Client: Which surface of the target does this antibody cover?

Consultant: It covers a lysine-rich helix of the small ribosomal subunit protein bS20 from Mesomycoplasma hyopneumoniae, the loop that follows it, and a patch near the C-terminus. All structures and outcomes here are computed, not measured.

Client: The target sequence is: MANIKSKIKSITKMQKARARNNAIKSRVKTAIKKAKIAISTDASNKSDLIAKAHSEISKAKSKGVFHKNKANRKISRLNLFANTYTTPAQ

The starting Fv is: VH: QVQLVQSGAEVKKPGASVKVSCKASGYTFTDYLMNWVRQATGQGLEWMGWINPHSGVTGYAQKFQGRVTMTRNTSISTAYMELSSLRSEDTAVYYCARSLNLDGSMEFHYWGQGTTVTVSS VL: QSVLTQPPSVSAAPGQKVTISCSGSSSNIEDYSVSWYQQLPGTAPKLLIYDDNKRASGIPDRFSGSKSGTSATLGITGLQTGDEADYYCGTVDVSVKLYVVFGGGTKLTVL

The predicted pose of the binder on its target:
């Protein structure tokens, strides 16, 4: 009796954690998508969208959704992507 | 009310260039990207590129890189697409289409009426 | 060949429903917003659906959009003869540089 109730509680907790983690991953994906399009089109708010993407990646790291290596790689790749659209100083 | 009005039809010979204009009204011209999309008779839509009218920055489809130039004149709210070294396969209707310059969106909410360009000897 | 694959044609009777598929990849449909356009004969394309499932202004609710994985679907119910048109899906790919891609188009015939 208690064993079955305890297992049901554990399954419900895992399902809630999975749903929360998927929502965090989705917010990171959306923020990176918007930043990349804004960078590519030289949108006037591209700096704000880059900052938002960095913030969402960092939140995902601090909540344990991404290992720090994955989060650092996502930030680095986004920054490298932004640098391909910097006008050369010539 | 947003409007995009394009220049009239053109007939060109192979090797020539064509420049199509798109005059915008009913909105702040520099707040939105201007895209160019073409369509040959009986064929699908083919994206050519965009211009950011605020900065003048452009992005061209790889197929047209080196042959297409997109410009604008912000004082008359007009975008231009010039295609050089014309071939018979460039015969198409050319559309301008506005997309959002902000929030990273590339949906084409407003289209010009189209400009027919015919390339023949 | 088109990066996004659509059936070349679909048909149904007035009052019926159809779906039009659009198959892409993880670098476009899965990660980026899908839009749908209607092109009536002799006219410029018109936006029907944006952001996967939102109707553009003035578009009746018998038009709907959905997306699952690398595939998107346009649904049209209560077909009318005025719905005979070409239908295009569109999205972006930003893997290297931003470029816009369209499907090859689907001709809808209302019989």
């Amino acid at each position: 009796m208690a064993n079955i109730k305890s297992k049901i509680k554990s399954i419900t907790k895992m399902q809630k954690a999975r749903a929360r983690n998927n929502a965090i991953k989705s917010r990171v994906k959306t923020a990176i998508k918007k930043a990349k399009i804004a960078i590519s089109t030289d949108a006037s708010n591209k700096s704000d969208l880059i900052a938002k993407a960095h913030s969402e990646i960092s939140k995902a790291k601090s909540k344990g959704v991404f290992h720090k290596n994955k989060a650092n790689r996502k930030i680095s790749r986004l920054n490298l992507f932004a640098n391909t659209y910097t006008t050369p100083a010539q | 009310q947003v409007q995009l009005v394009q220049s009239g039809a053109e007939v060109k010979k192979p090797g020539a260039s064509v420049k199509v204009s798109c005059k915008a009204s009913g909105y702040t011209f520099t707040d939105y990207l201007m895209n160019w999309v073409r369509q040959a008779t009986g064929q699908g839509l083919e994206w050519m590129g965009w211009i950011n009218p605020h900065s003048g920055v452009t992005g061209y489809a790889q197929k047209f890189q080196g042959r297409v130039t997109m410009t604008r004149n912000t004082s008359i709210s007009t975008a231009y697409m010039e295609l050089s070294s014309l071939r018979s396969e460039d015969t198409a209707v050319y559309y301008c289409a506005r997309s959002l310059n902000l929030d990273g969106s590339m949906e084409f909410h407003y289209w010009g009426q189209g400009t027919t360009v015919t390339v023949s000897s | 060949q088109s990066v996004l694959t659509q059936p070349p044609s679909v048909s149904a009777a007035p009052g019926q429903k159809v779906t039009i598929s659009c198959s892409g990849s993880s670098s476009n449909i899965e990660d980026y917003s899908v839009s749908w356009y209607q092109q009536l004969p002799g006219t410029a394309p018109k936006l029907l659906i944006y952001d996967d499932n939102k109707r553009a202004s003035g578009i009746p609710d018998r038009f709907s959009g959905s997306k699952s994985g690398t595939s998107a679907t346009l649904g049209i119910t209560g077909l009318q003869t005025g719905d005979e048109a070409d239908y295009y899906c569109g999205t972006v790919d930003v893997s290297v540089k931003l470029y816009v891609v369209f499907g090859g188009g689907t001709k809808l015939t209302v019989l």

How do they meet?

Consultant: I mark heavy-chain residues H: and light-chain residues L:, leaving target residues unprefixed and numbering each chain sequentially. H:Leu33 and H:Trp50 rest against Thr41. In CDR-H2, H:Asn52 hydrogen-bonds to the backbone of Thr41 and Asp42, and H:Ser55 bonds to Asp42. The light chain follows the helix from Lys29 to Ile37.

Client: The first candidate has H:L102K and L:K97R. How does it do?

Consultant: It scores about level with the start, which remains the template, our best design so far. In CDR-H3, H:Leu102 only grazes Asn45, whereas the lysine makes a backbone hydrogen bond to it. Either residue at L:97 just brushes Tyr85. H:Asp103 gains a salt bridge to Lys34 and H:Trp50 loses Ser40, with no net predicted benefit.

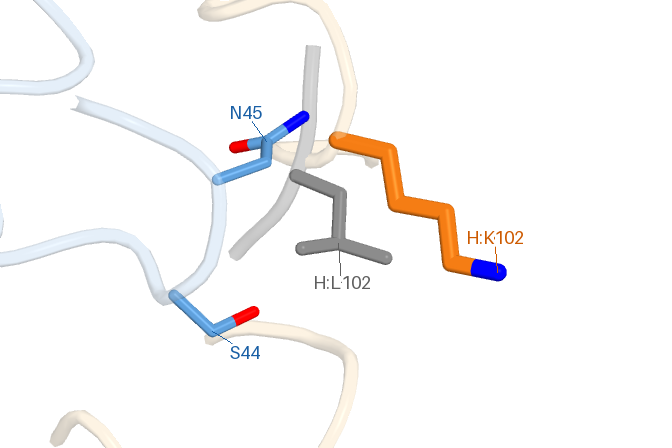
H:L102K beside Ser44 and Asn45, with the old side chain gray, the new one orange and target residues blue. The close-ups each come from a single predicted structure, whose polar contacts are dashed; only those that persist from model to model count as bonds in the text.

Client: What about H:L33E, H:V57R, L:S33A and L:L98M?

Consultant: This set is expected to reduce affinity greatly. The original residues touch Thr41, Asp42, Lys33 and Ile37, respectively, and the candidate has no reliable placement. Putting a charge where leucine packs, or deleting the serine's hydrogen bond, could be costly, but the effects cannot be separated.

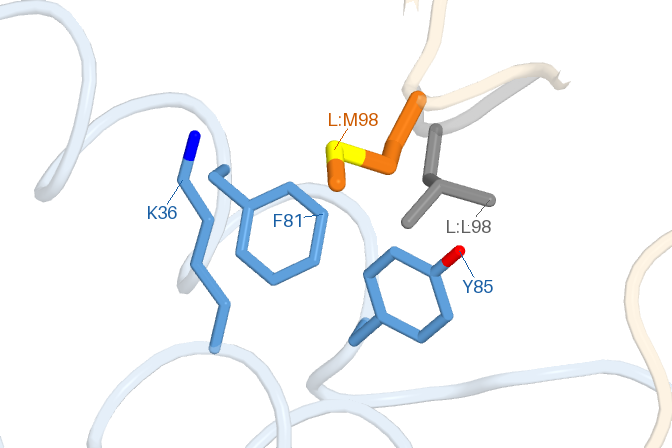
L:L98M with Lys36, Phe81 and Tyr85, the old binder overlaid on the new pose.

Client: And H:L33V, H:S55N, L:Y32L and L:L98P?

Consultant: Predicted affinity is essentially unchanged, so the template stays. H:Val33 still meets Thr41, and H:Asn55 keeps the hydrogen bond to Asp42. L:Leu32 adds Ile37 to the tyrosine's Lys33 contact, while L:Pro98 spreads from Ile37 to Lys36 and Ser40. Each replacement preserves its predecessor's role, which may explain the tolerance.

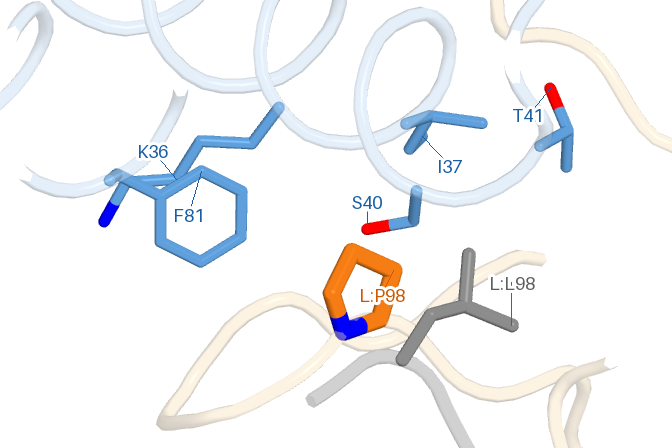
L:L98P with Lys36, Ile37, Ser40, Thr41 and Phe81.

Client: How do H:W50Q, L:D31Q and L:V92I fare?

Consultant: They score far below the template. The substitutions remove the aromatic ring against Ser40 and Thr41, neutralize the partner of Lys29, and enlarge a side chain at the edge of Ile37. The new pose is too uncertain to read, so losing the ring is only a plausible cause.

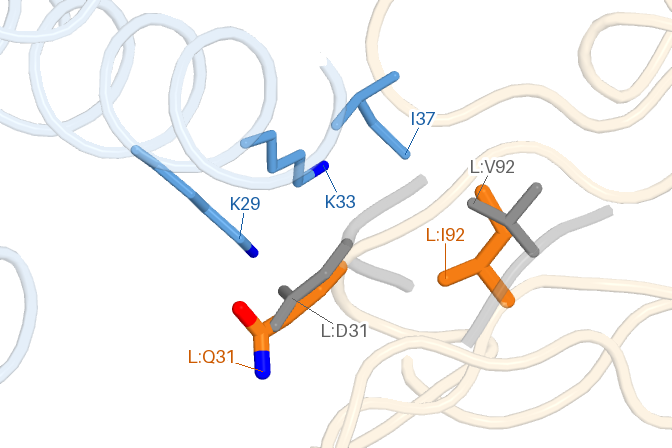
L:D31Q and L:V92I with Lys29, Lys33 and Ile37.

Client: What happens with H:S55N and L:D31E?

Consultant: The pair is computed to be neutral and is not kept. Asparagine again preserves the bond to Asp42. The longer L:Glu31 loses the Lys29 salt bridge and merely skims Lys33 and Lys36, while CDR-H2 picks up Ser44, Thr87 and Gln90. Either that bridge matters little or the gains offset it.

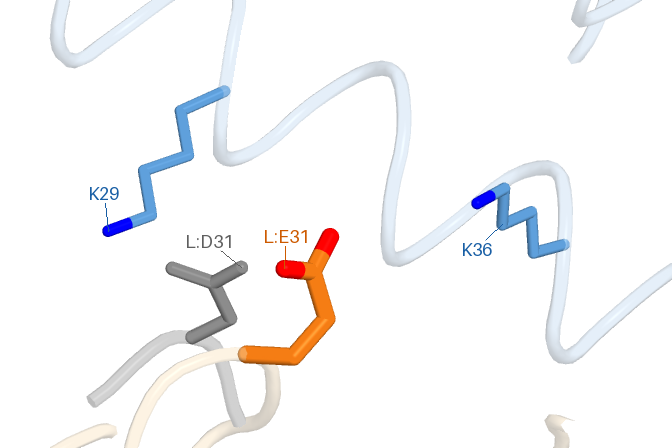
L:D31E with Lys29 and Lys36.

Client: And H:N52H, L:V94Q and L:L98M?

Consultant: They are computed to be strongly unfavorable, with no dependable pose. Histidine may not reproduce the backbone hydrogen bonds of H:Asn52, and glutamine brings a polar group to where L:Val94 meets Lys36 and Phe81. L:L98M, beside Ile37, recurs in a poorly scoring set but is not isolated.

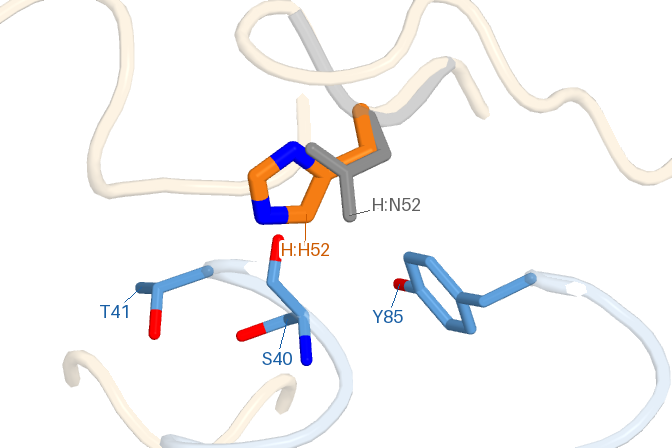
H:N52H with Ser40, Thr41 and Tyr85, the old binder overlaid on the new pose.

Client: What of H:V57K, H:S105D, L:S33D and L:V94M?

Consultant: This candidate is expected to enhance affinity and becomes the template. In CDR-L1, L:Asp33 turns the serine's hydrogen bond with Lys33 into a salt bridge. In CDR-L3, L:Met94 lies against Lys36 and Ile37, where valine meets Lys36 and Phe81. H:Lys57 still leans on Asp42, and H:Asp105 stays peripheral to Ile37. H:Asp103 also pairs with Lys34. Acids facing a basic helix make chemical sense, though the credit belongs to the set.

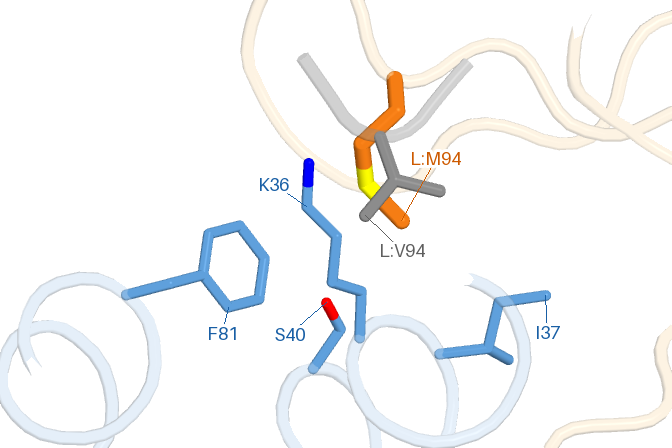
L:V94M with Lys36, Ile37, Ser40 and Phe81.

Client: What do the reversions H:K57V, L:D33S and L:M94V do?

Consultant: The candidate scores far below the new template and cannot be placed with confidence. It gives up the acid facing Lys33, the methionine against Lys36 and Ile37, and the lysine against Asp42. Only H:S105D remains, so that substitution alone does not deliver the predicted gain.

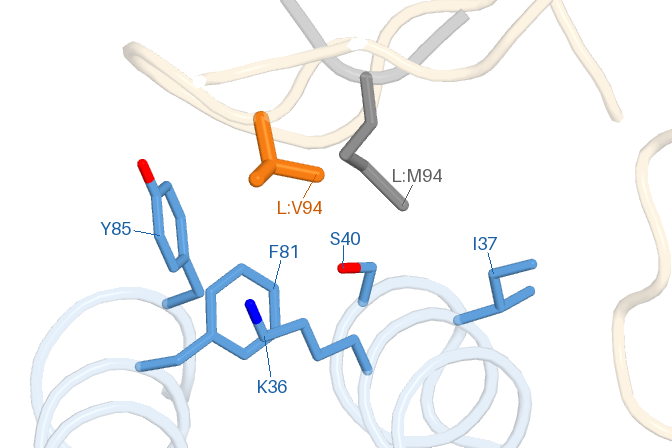
L:M94V with Lys36, Ile37, Ser40, Phe81 and Tyr85.

Client: How about H:K57S and H:D103Y?

Consultant: They score slightly above the template, and both carry forward. H:Ser57 keeps the packing against Asp42 and adds a hydrogen bond, as suits a hydroxyl beside a carboxylate. H:Tyr103 abandons the aspartate's Lys34 salt bridge and Leu49 contact, sitting loosely by Ser44 and Asn45. The new bond may outweigh that loss.

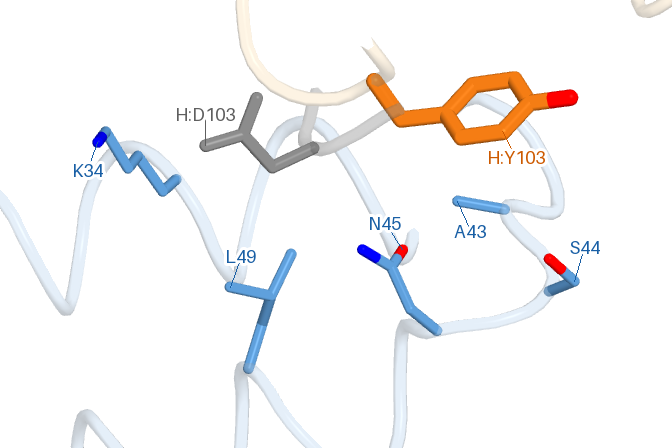
H:D103Y with Lys34, Ala43, Ser44, Asn45 and Leu49.

Client: And H:G104E with L:L98S?

Consultant: That pair is expected to reduce affinity sharply. H:Glu104 forms a salt bridge with Lys34, which glycine hardly reaches, and L:Ser98 hydrogen-bonds to Ser40. However, the leucine's packing against Ile37 and Ser40 disappears, as does that of L:Asp33 against Lys33 and L:Met94 against Lys36. The polar gains may not repay the lost packing, or CDR-H3 may need glycine's flexibility.

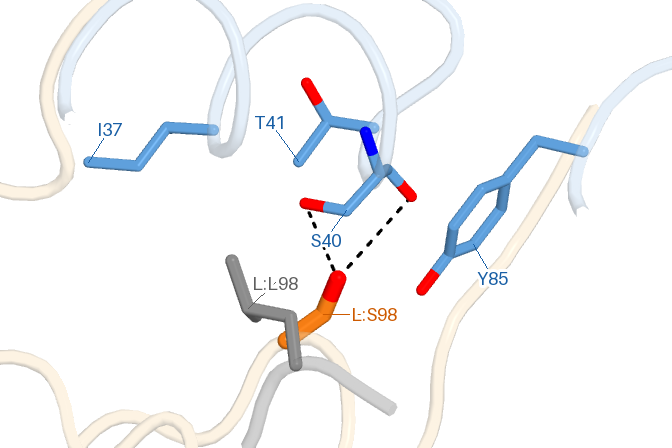
L:L98S with Ile37, Ser40, Thr41 and Tyr85.

Client: What comes of H:M34I, L:Y32W and L:K97R?

Consultant: They are computed to be slightly favorable, giving a new template. L:Trp32 covers Lys36 as well as the tyrosine's Lys33 and Ile37, and a broad ring plausibly suits those lysines' hydrocarbon stems. L:Arg97 keeps the Tyr85 contact, and neither residue at H:34 steadily touches the target. Elsewhere, H:Met106 gains Ile37 while L:Asp31 loses its bridge to Lys29.

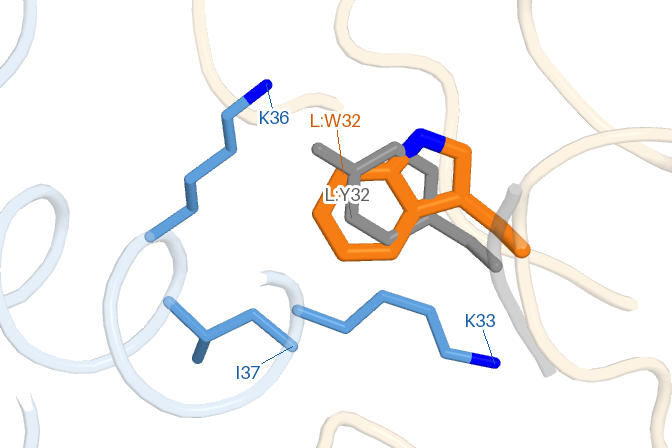
L:Y32W with Lys33, Lys36 and Ile37.

Client: What about H:L102N and H:Y103D?

Consultant: They score slightly below the template and are dropped. H:Asn102 makes a backbone hydrogen bond to Asn45, where leucine has no lasting contact. H:Asp103 loses the tyrosine's packing against Ala43 and only grazes Lys34 and Leu49, while H:Asp105 pairs with Lys34. Lost packing may again outweigh polar gains.

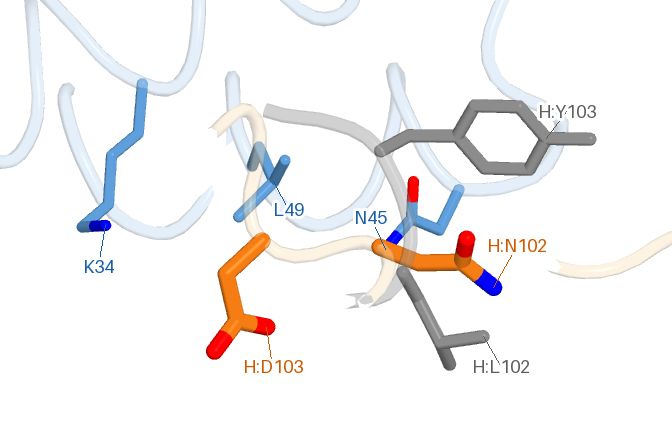
H:Y103D and H:L102N with Lys34, Asn45 and Leu49, the old binder overlaid on the new pose.

Client: And H:S55H, H:G104W and L:D31W?

Consultant: The combination is computed to be highly unfavorable. H:Ser55 bonds to Asp42 in the template, while H:Gly104 and L:Asp31 lightly touch the helix. All become bulky rings, so crowding is possible, but there is no trustworthy pose to confirm it.

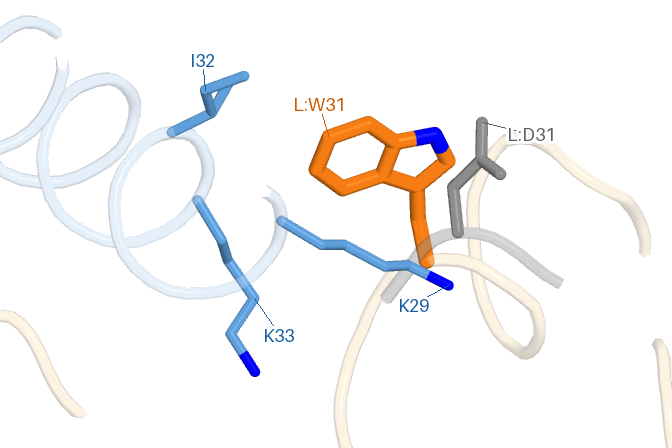
L:D31W with Lys29, Ile32 and Lys33.

Client: How do H:S57K and L:W32F compare?

Consultant: They score about the same as the template, which stays. H:Lys57 still touches Asp42, but the hydrogen bonds from H:57 and H:55 vanish. L:Phe32 keeps Lys33 and Ile37 without reaching Lys36. H:Met106 loses Ile37, and H:Trp50 gains Ser40. These contacts do not explain the tie, which cautions against crediting H:Ser57 or L:Trp32 alone for earlier gains.

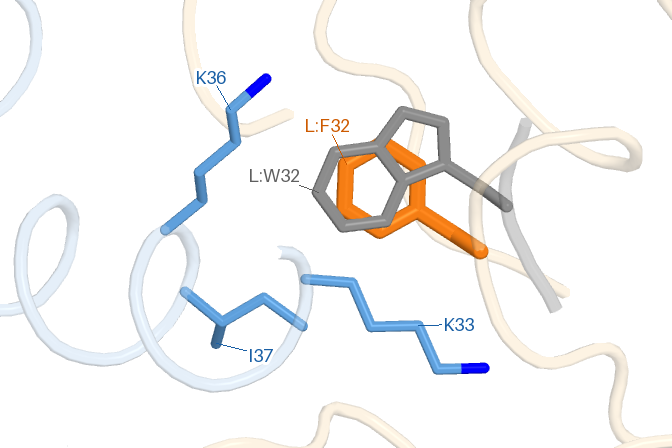
L:W32F with Lys33, Lys36 and Ile37.

Client: Which design is best overall?

Consultant: It is the template carrying H:M34I, H:V57S, H:D103Y, H:S105D, L:Y32W, L:S33D, L:V94M and L:K97R. It scores far above the start, with moderate confidence in its predicted interface. Its sequence is: VH: QVQLVQSGAEVKKPGASVKVSCKASGYTFTDYLINWVRQATGQGLEWMGWINPHSGSTGYAQKFQGRVTMTRNTSISTAYMELSSLRSEDTAVYYCARSLNLYGDMEFHYWGQGTTVTVSS VL: QSVLTQPPSVSAAPGQKVTISCSGSSSNIEDWDVSWYQQLPGTAPKLLIYDDNKRASGIPDRFSGSKSGTSATLGITGLQTGDEADYYCGTVDMSVRLYVVFGGGTKLTVL

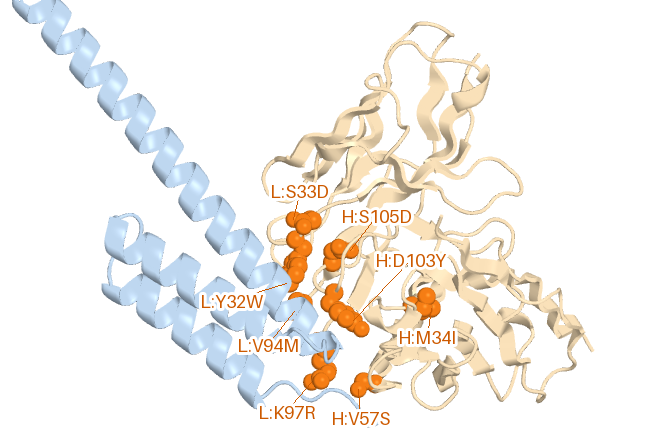
The whole final complex, with the target pale blue, the binder pale orange and side chains that differ from the start as orange spheres.

Client: So what does this target want from a binder?

Consultant: Along the helix, the predictions favor an acid at L:33 facing Lys33 and a sizeable nonpolar or aromatic residue at L:32 over Lys33 and Ile37. They also favor nonpolar side chains at L:94 and L:98, which in the best design meet Phe81 and Ser40. Around Thr41 and Asp42, they favor hydrophobic packing from H:33 and H:Trp50, the backbone bonds of H:Asn52, and a small hydrogen-bonding residue at H:55, while H:57 accepts serine or lysine.

They argue against making those packing positions polar, enlarging H:Gly104, or trading packing for extra salt bridges. Because the substitutions come in groups, each of these preferences remains an inference.